The target is the protein component of ribonuclease P from Bacteroidota, part of the enzyme that trims precursor transfer RNAs.

Target sequence: MPDPAYDLPLTHRLKSRAAISLLFTEGKSLVQEPLRLVYRQQPAKGDVAYRIAFSVSKRNHPKATDRNRIKRLLREGFRLEQHQLQIPEGIHADIICLYQSKKPTTFNELKGKFHLALERLSKELERGL

Starting design, a three-helix minibinder: MNELFKKVREAIRKYAGDDEDLFDILDTFQDMWQEFKDSDSPDKEDEQLFKKAVEKFAKKIEQ

The target's site combines a helix bearing Arg17, Ile20 and Phe24, strands bearing Arg36, Ile96 and Leu98, and a basic loop around Lys58 and Arg59. The binder meets it mainly through helices 2 and 3. All structures and binding effects described here are computed, not measured.

## Variant 1

How does Asp24Asn + Met32Phe + Phe36Trp rate as a change to binding?

Prediction: Beneficial, most likely. All three sit in binder helix 2. Asn24 trades a salt bridge to target Arg59 for hydrogen bonds to Arg59 and Asn60. Phe32 keeps the contacts with target Ile20 and Ile96, and Trp36 those with Arg17 and Ile20. Larger rings may cover this surface more fully, though no substitution can be credited alone. This becomes the best design so far, and each variant builds on whichever design then holds that place.

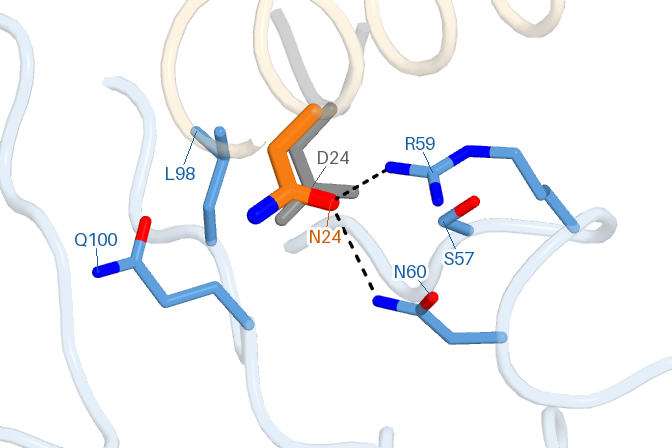
Asp24Asn near target Arg59, Asn60 and Gln100, with the old side chain gray, the new one orange and target residues blue. These views use one predicted model apiece and draw its polar contacts as dashes; the text counts only contacts that most of the models share.

## Variant 2

Does Glu20Met + Leu26Phe + Phe32Leu impair binding?

Prediction: Yes, binding is impaired. In binder helix 2, Met20 cannot keep glutamate's salt bridge to target Arg59, and Leu32 only grazes target Ile20 and Ile96. Phe26 gains a firmer contact with target Phe24, apparently too little to compensate. The substitutions are dropped.

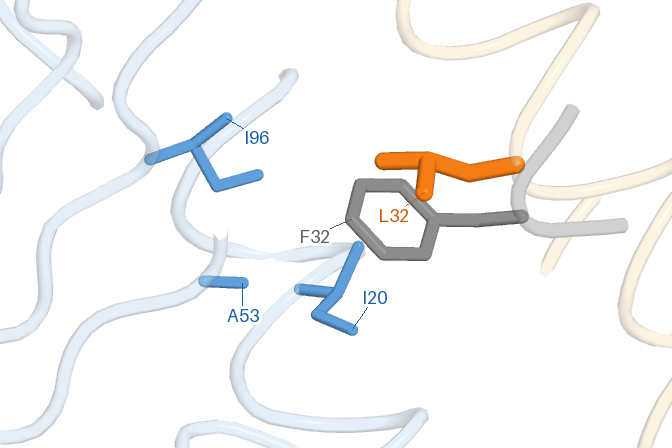
Phe32Leu beside target Ile20, Ala53 and Ile96.

## Variant 3

Suppose Phe32Met + Gln34Lys + Trp36Leu were present. Would the binder become poorer?

Prediction: Yes, a poorer one. Binder Met32 and Leu36 still reach the target residues their aromatic predecessors touched. However, Lys34 brings positive charge close to target Lys58, and binder Asn24 and Asp27 lose their bonds to target Arg59. Repulsion at this basic loop may contribute. The variant is set aside.

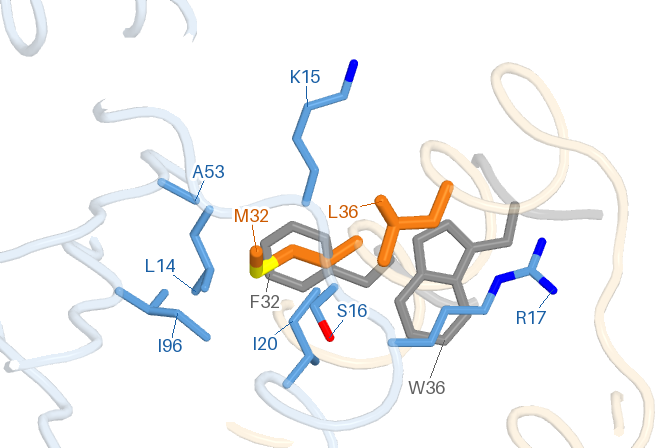
Phe32Met + Trp36Leu near target Lys15, Arg17, Ile20 and Ile96.

## Variant 4

How does Ile25Phe + Asp27Tyr rate?

Prediction: Very harmful, most likely. Binder Ile25 normally rests against target Phe24 and Arg36, while Asp27 hydrogen-bonds to target Ser57 and pairs with Arg59. The variant cannot be placed reliably on the target, so its contacts are unknown. Two bulky rings may crowd this stretch of helix 2, and neither is kept.

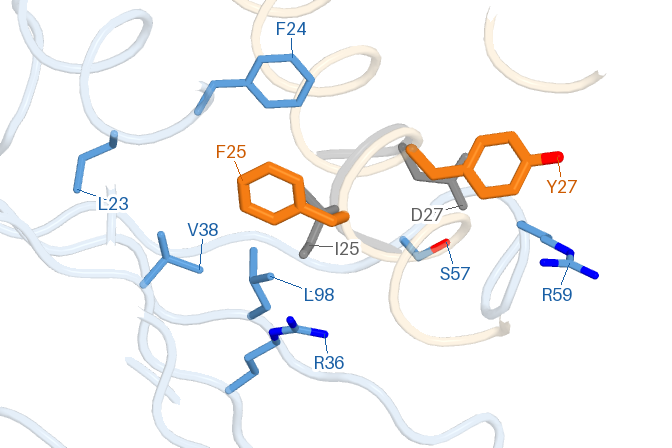
Ile25Phe + Asp27Tyr near target Phe24, Arg36, Ser57 and Arg59.

## Variant 5

Does Asp27Gln + Lys60Leu impair binding?

Prediction: Yes, it weakens binding, and the binding arrangement becomes uncertain. Binder Gln27 is longer than aspartate and has no charge to offer target Arg59. In binder helix 3, leucine cannot replace the hydrogen bond from Lys60 to the backbone of target Thr25. Either could matter, and both are discarded.

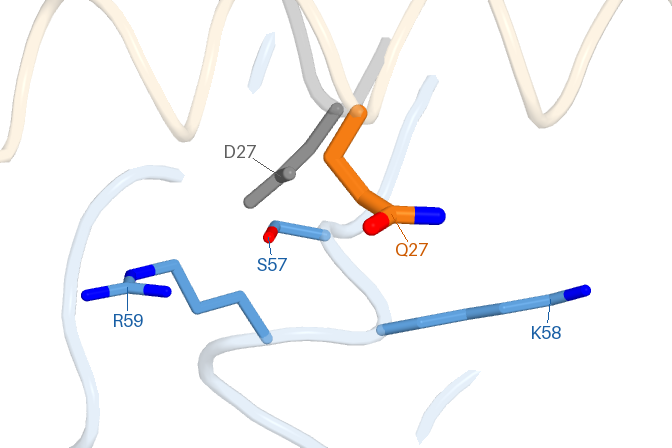
Asp27Gln beside target Ser57, Lys58 and Arg59.

## Variant 6

With Glu20Asp + Asp31Lys + Phe32Leu, would the binder become poorer?

Prediction: Yes, a much poorer one, with no dependable placement. Binder Asp31 lies against target Lys58, so a lysine there plausibly meets repulsion. The other substitutions shorten the acid that pairs with target Arg59 and remove the ring beside target Ile20 and Ile96. None is retained.

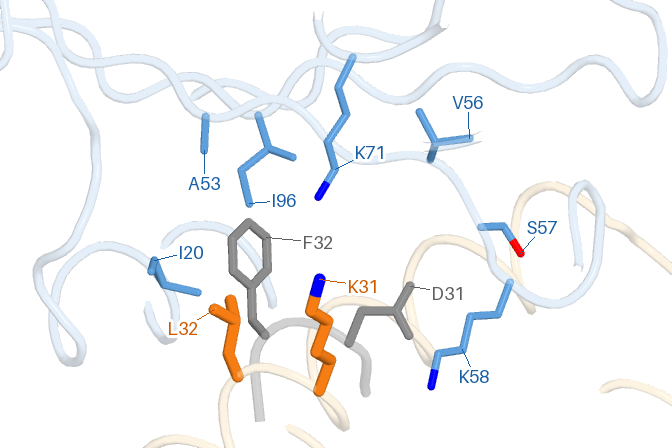
Asp31Lys + Phe32Leu near target Ile20, Lys58, Lys71 and Ile96.

## Variant 7

How does Glu20Arg + Phe29Trp + Asp40Tyr rate?

Prediction: Strongly harmful, most likely, and the modelled complex is unreliable. Binder Arg20 puts a positive charge where glutamate paired with target Arg59. Trp29 may be too broad for the space beside target Ile20 and Phe24. Tyr40 replaces a loop acid whose backbone bonds to target Arg17. The set is rejected.

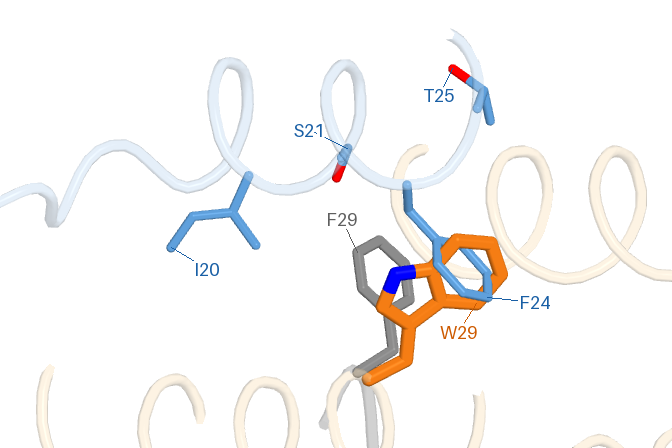
Phe29Trp, laid onto the earlier design's pose, near target Ile20, Ser21, Phe24 and Thr25.

## Variant 8

Does Phe29Ile + Asp31Glu impair binding?

Prediction: Yes, binding suffers. Binder Ile29 keeps contact with target Phe24 but not Ile20, while Glu31 hydrogen-bonds to the backbone of target Lys58. Binder Thr28 and Phe32 gain contact with target Phe24, but Val54 and Phe57 lose it, and Lys60 releases target Thr25. Loosening of binder helix 3 may explain the decline. The pair is not kept.

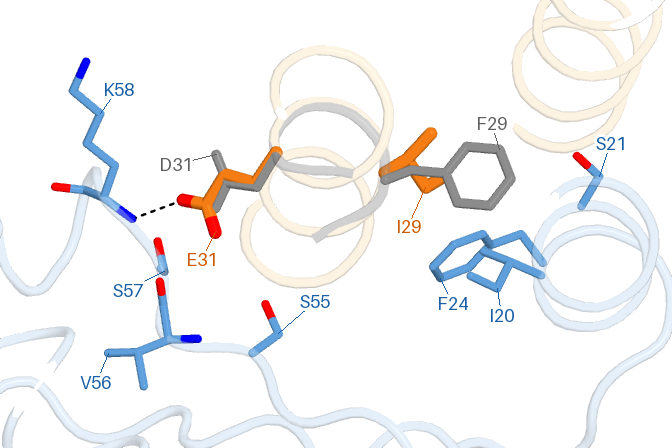
Phe29Ile + Asp31Glu near target Ile20, Phe24, Ser57 and Lys58.

## Variant 9

Suppose Phe32Val + Leu49Gln + Val54Met were present. Would the binder become poorer?

Prediction: Yes, a poorer one, and its position on the target is uncertain. Binder Val32 may be too short to reach target Ile20 and Ile96. In helix 3, Gln49 puts a polar group where leucine touched target Ala18 and Ser21, and Met54 lengthens a side chain next to target Phe24. All are dropped.

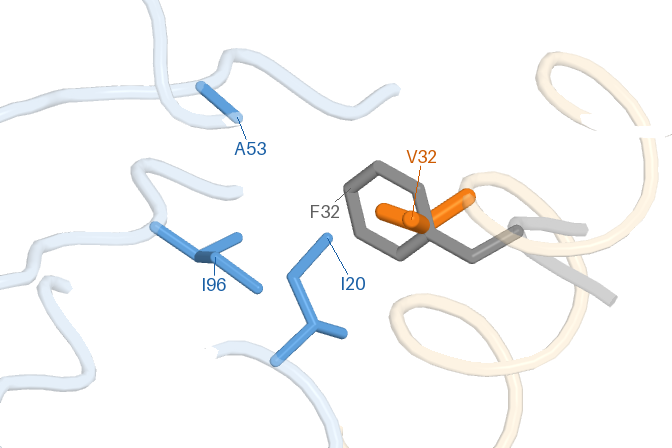
Phe32Val beside target Ile20, Ala53 and Ile96.

## Variant 10

How does Phe50Tyr + Phe57Met rate?

Prediction: Harmful, most likely, with no trustworthy model of the complex. In binder helix 3, Phe50 only brushes target Ser21, whereas Phe57 leans on target Phe24. Losing that ring contact could be costly, or the added hydroxyl could disturb the binder's own packing. Neither substitution is adopted.

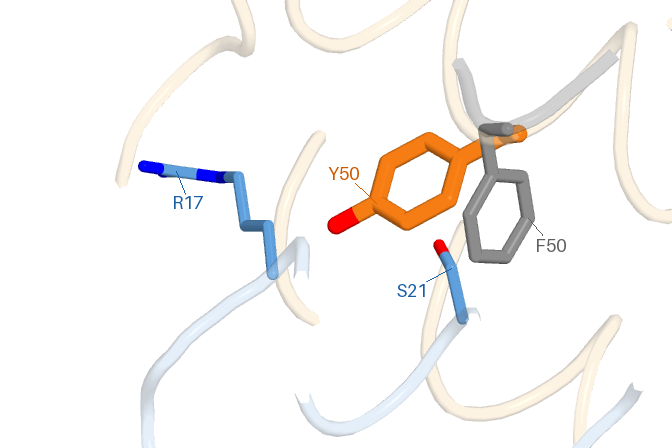
Phe50Tyr near target Arg17 and Ser21.

## Variant 11

Does Phe29Met + Phe50Met impair binding?

Prediction: No, it improves binding greatly. Binder Met29 touches target Phe24 but no longer Ile20, and Met50 only brushes target Ser21. Binder Thr28 and Phe32 gain contact with target Phe24, and Asp31 bonds to the backbone of target Lys58, while Leu49 and Ala53 leave target Ser21.

Flexible, unbranched methionines may let the helices settle more comfortably. Yet Variant 8 gains similar contacts and fares worse, so those alone do not explain the result. This is now the best design so far.

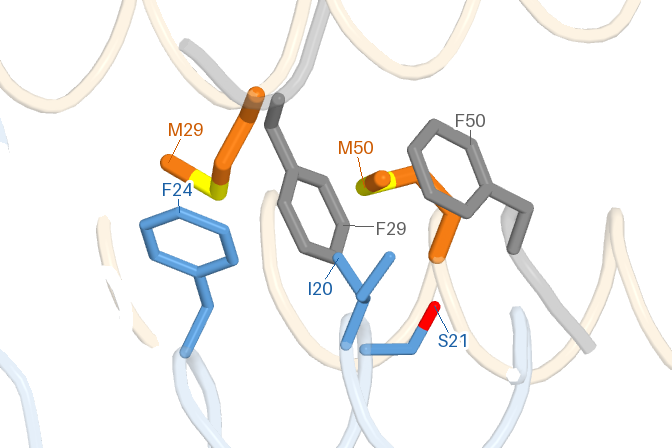
Phe29Met + Phe50Met near target Ile20, Ser21 and Phe24.

## Variant 12

With Arg9Glu + Thr28Ala + Asp46Glu, would the binder become poorer?

Prediction: No, a better one. In binder helix 1, Glu9 turns a like-charge approach to target Arg59 into a salt bridge, although binder Glu20 and Asn24 let go of that arginine. Ala28 still touches target Phe24 and Leu98, and its small size may allow a closer fit, since binder Phe32 now also reaches target Ala53 and Ser55. Glu46 preserves the salt bridge to target Arg17. All three are carried forward.

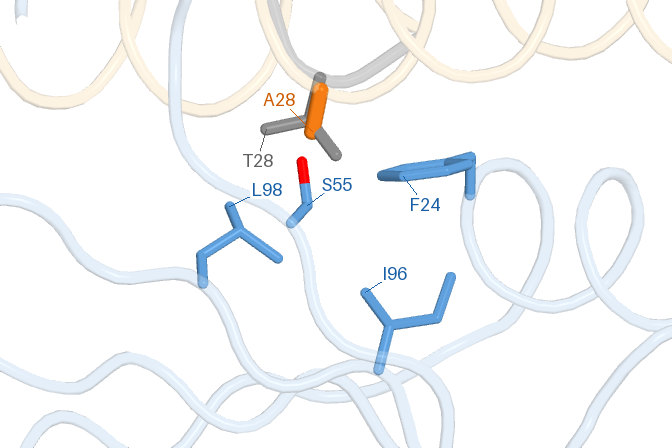
Thr28Ala among target Phe24, Ser55, Ile96 and Leu98.

## Variant 13

How does Glu20Asp + Asn24Asp rate?

Prediction: Neutral, most likely. The shorter binder Asp20 loses the salt bridge that Glu20 now makes with target Lys102. Asp24 keeps the hydrogen bond to target Asn60 and adds one to Gln100, as does binder Asp21. These polar exchanges may roughly cancel. The best design so far is unchanged.

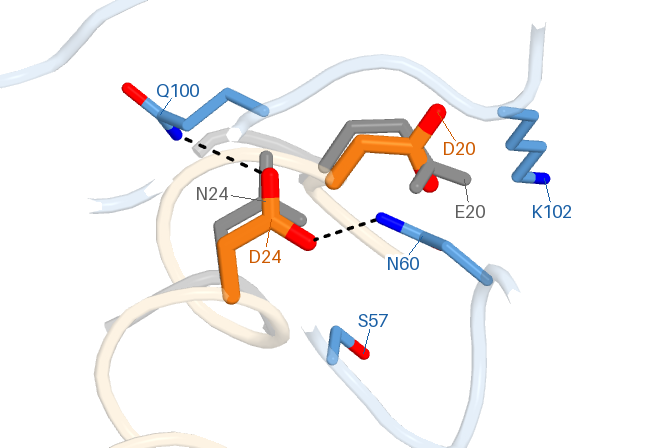
Glu20Asp + Asn24Asp near target Asn60, Gln100 and Lys102.

## Variant 14

Does Glu9Arg + Ile25Val + Phe32Lys impair binding?

Prediction: No; binding is left about intact. Binder Arg9 again faces target Arg59, but binder Glu20 and Asn24 resume bonding to it. Val25 keeps contact with target Arg36 and loses Phe24. Lys32 still lies along target Ile20 and Ile96 and hydrogen-bonds to the backbone of Phe54, despite nearing Lys71. Its long hydrocarbon stem may partly stand in for the ring. With no clear gain, nothing is carried forward.

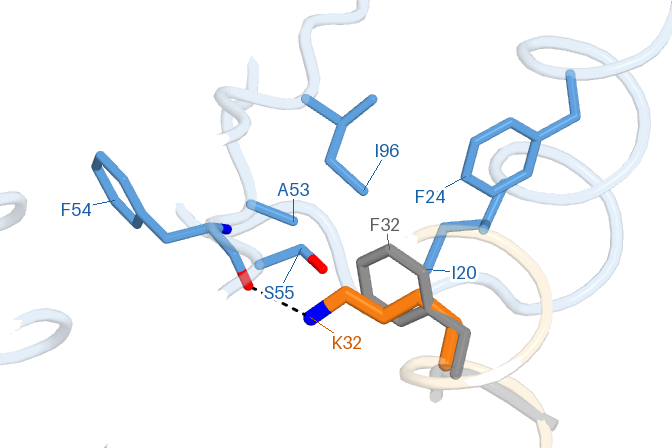
Phe32Lys near target Ile20, Phe54 and Ile96.

## Variant 15

Suppose Met29Arg + Ser39His + Asp40Met were present. Would the binder become poorer?

Prediction: Yes, far poorer, with no reliable placement. Binder Arg29 would bring charge into the nonpolar contact with target Phe24, a plausible cause. His39 enlarges a residue that only skims target Arg17, and Met40 removes an acid beside that arginine. The variant is discarded.

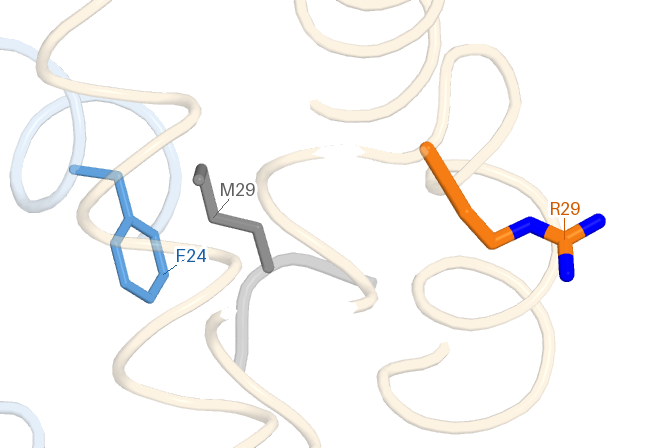
Met29Arg, laid onto the earlier design's pose, beside target Phe24.

## Variant 16

How does Ala28Tyr + Phe32Tyr + Leu49Tyr rate?

Prediction: Very harmful, most likely, leaving the bound arrangement in doubt. Binder Ala28 fits against target Phe24 and Leu98, where tyrosine probably lacks room. Tyr32 adds a hydroxyl to a closely surrounded ring, and Tyr49 adds bulk near target Ala18. None is kept.

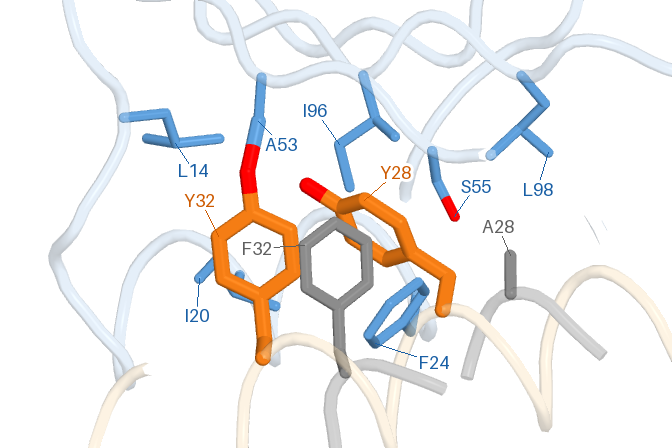
Ala28Tyr + Phe32Tyr among target Ile20, Phe24, Ile96 and Leu98.

## Variant 17

Does Asp27Gly + Leu49Ala impair binding?

Prediction: No; binding stays much the same. Binder Gly27 gives up the contacts with target Ser57 and Arg59, and Ala49 leaves target Ala18. Binder Glu20 switches from target Lys102 to Arg59, perhaps compensating as Glu9 also lets go. Asp27 thus appears dispensable here, so its larger replacements may suffer from poor fit more than lost charge. The best design so far stands.

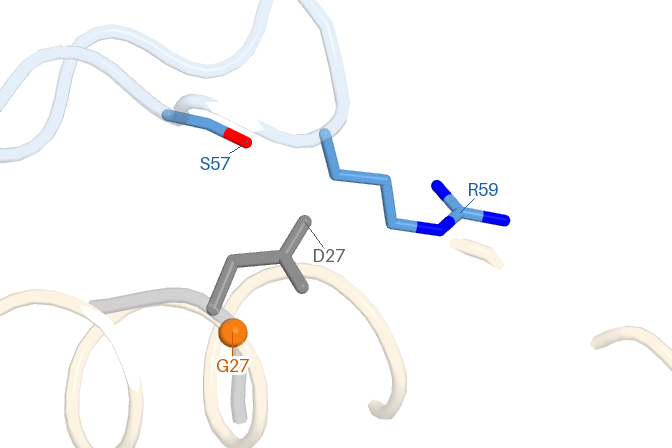
Asp27Gly beside target Ser57 and Arg59.

## Variant 18

With Glu20Pro + Asn24Ser + Asp31Glu, would the binder become poorer?

Prediction: No, about as good as before. Binder Pro20 loses the salt bridge to target Lys102, and Ser24 loses the hydrogen bond to target Asn60. Glu31 leaves the backbone of target Lys58, bonds to Ser55 and the backbone of Val56, and pairs with Lys71. Its longer reach may offset the losses. The substitutions are not adopted.

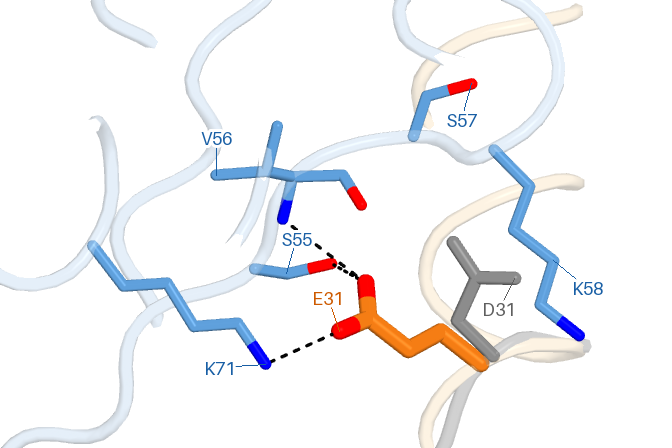
Asp31Glu near target Ser55, Val56, Lys58 and Lys71.

## Variant 19

How does Arg13Glu + Asp27Ile + Ala53Met rate?

Prediction: Strongly harmful, most likely, and no placement is dependable. Binder Glu13 should relieve repulsion from target Arg59, but Ile27 puts a branched, nonpolar group against that polar loop. In binder helix 3, Met53 may crowd target Phe24 and Thr25, which alanine already touches. The set is dropped.

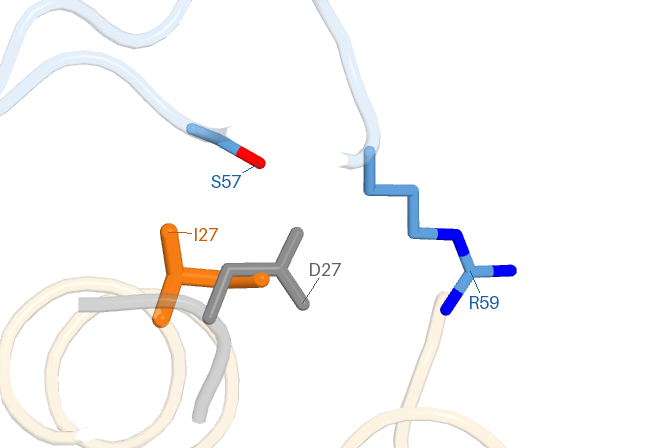
Asp27Ile beside target Ser57 and Arg59.

## What the target wants

The best design overall is Variant 12, which adds Arg9Glu + Asp24Asn + Thr28Ala + Phe29Met + Met32Phe + Phe36Trp + Asp46Glu + Phe50Met to the start. It is predicted to bind far better, with a confidently modelled interface.

Final sequence: MNELFKKVEEAIRKYAGDDEDLFNILDAMQDFWQEWKDSDSPDKEEEQLMKKAVEKFAKKIEQ

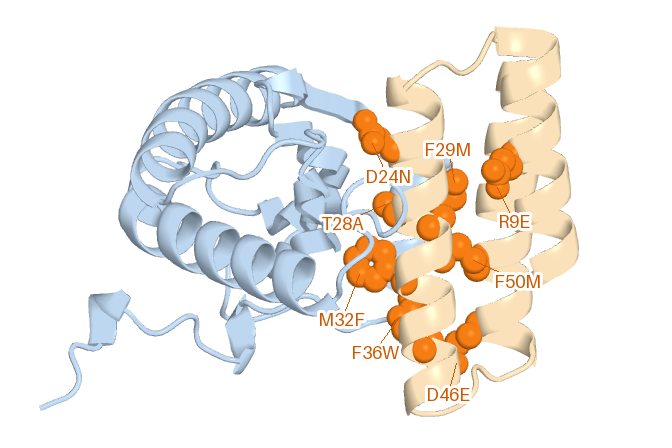
The final complex, with the target pale blue, the binder pale orange and side chains that differ from the start as orange spheres.

Because substitutions come in groups, their individual roles remain inferences. The predictions favor a nonpolar center on binder helix 2, facing target Ile20, Phe24, Ile96 and Leu98: Ile25, a small Ala28, a flexible Met29, and aromatic Phe32 and Trp36. Position 32 also tolerates lysine in one combination, whereas variants carrying leucine, valine or tyrosine there fare worse. In helix 3, the favored residues are Met50 and a small Ala53.

Around this center, the predictions favor acids facing the target's basic residues: binder Glu9 and Asp27 at Arg59, Asp21 at Arg36, Glu46 at Arg17, and Asp31 along the Lys58 loop. These polar contacts can rearrange, and binder positions 20 and 24 accept several side chains.

The predictions argue against added bulk at binder positions 27, 28, 49 and 53, isoleucine, tryptophan or arginine at 29, and positive charge at 20, 31 or 34, near the target's basic loop.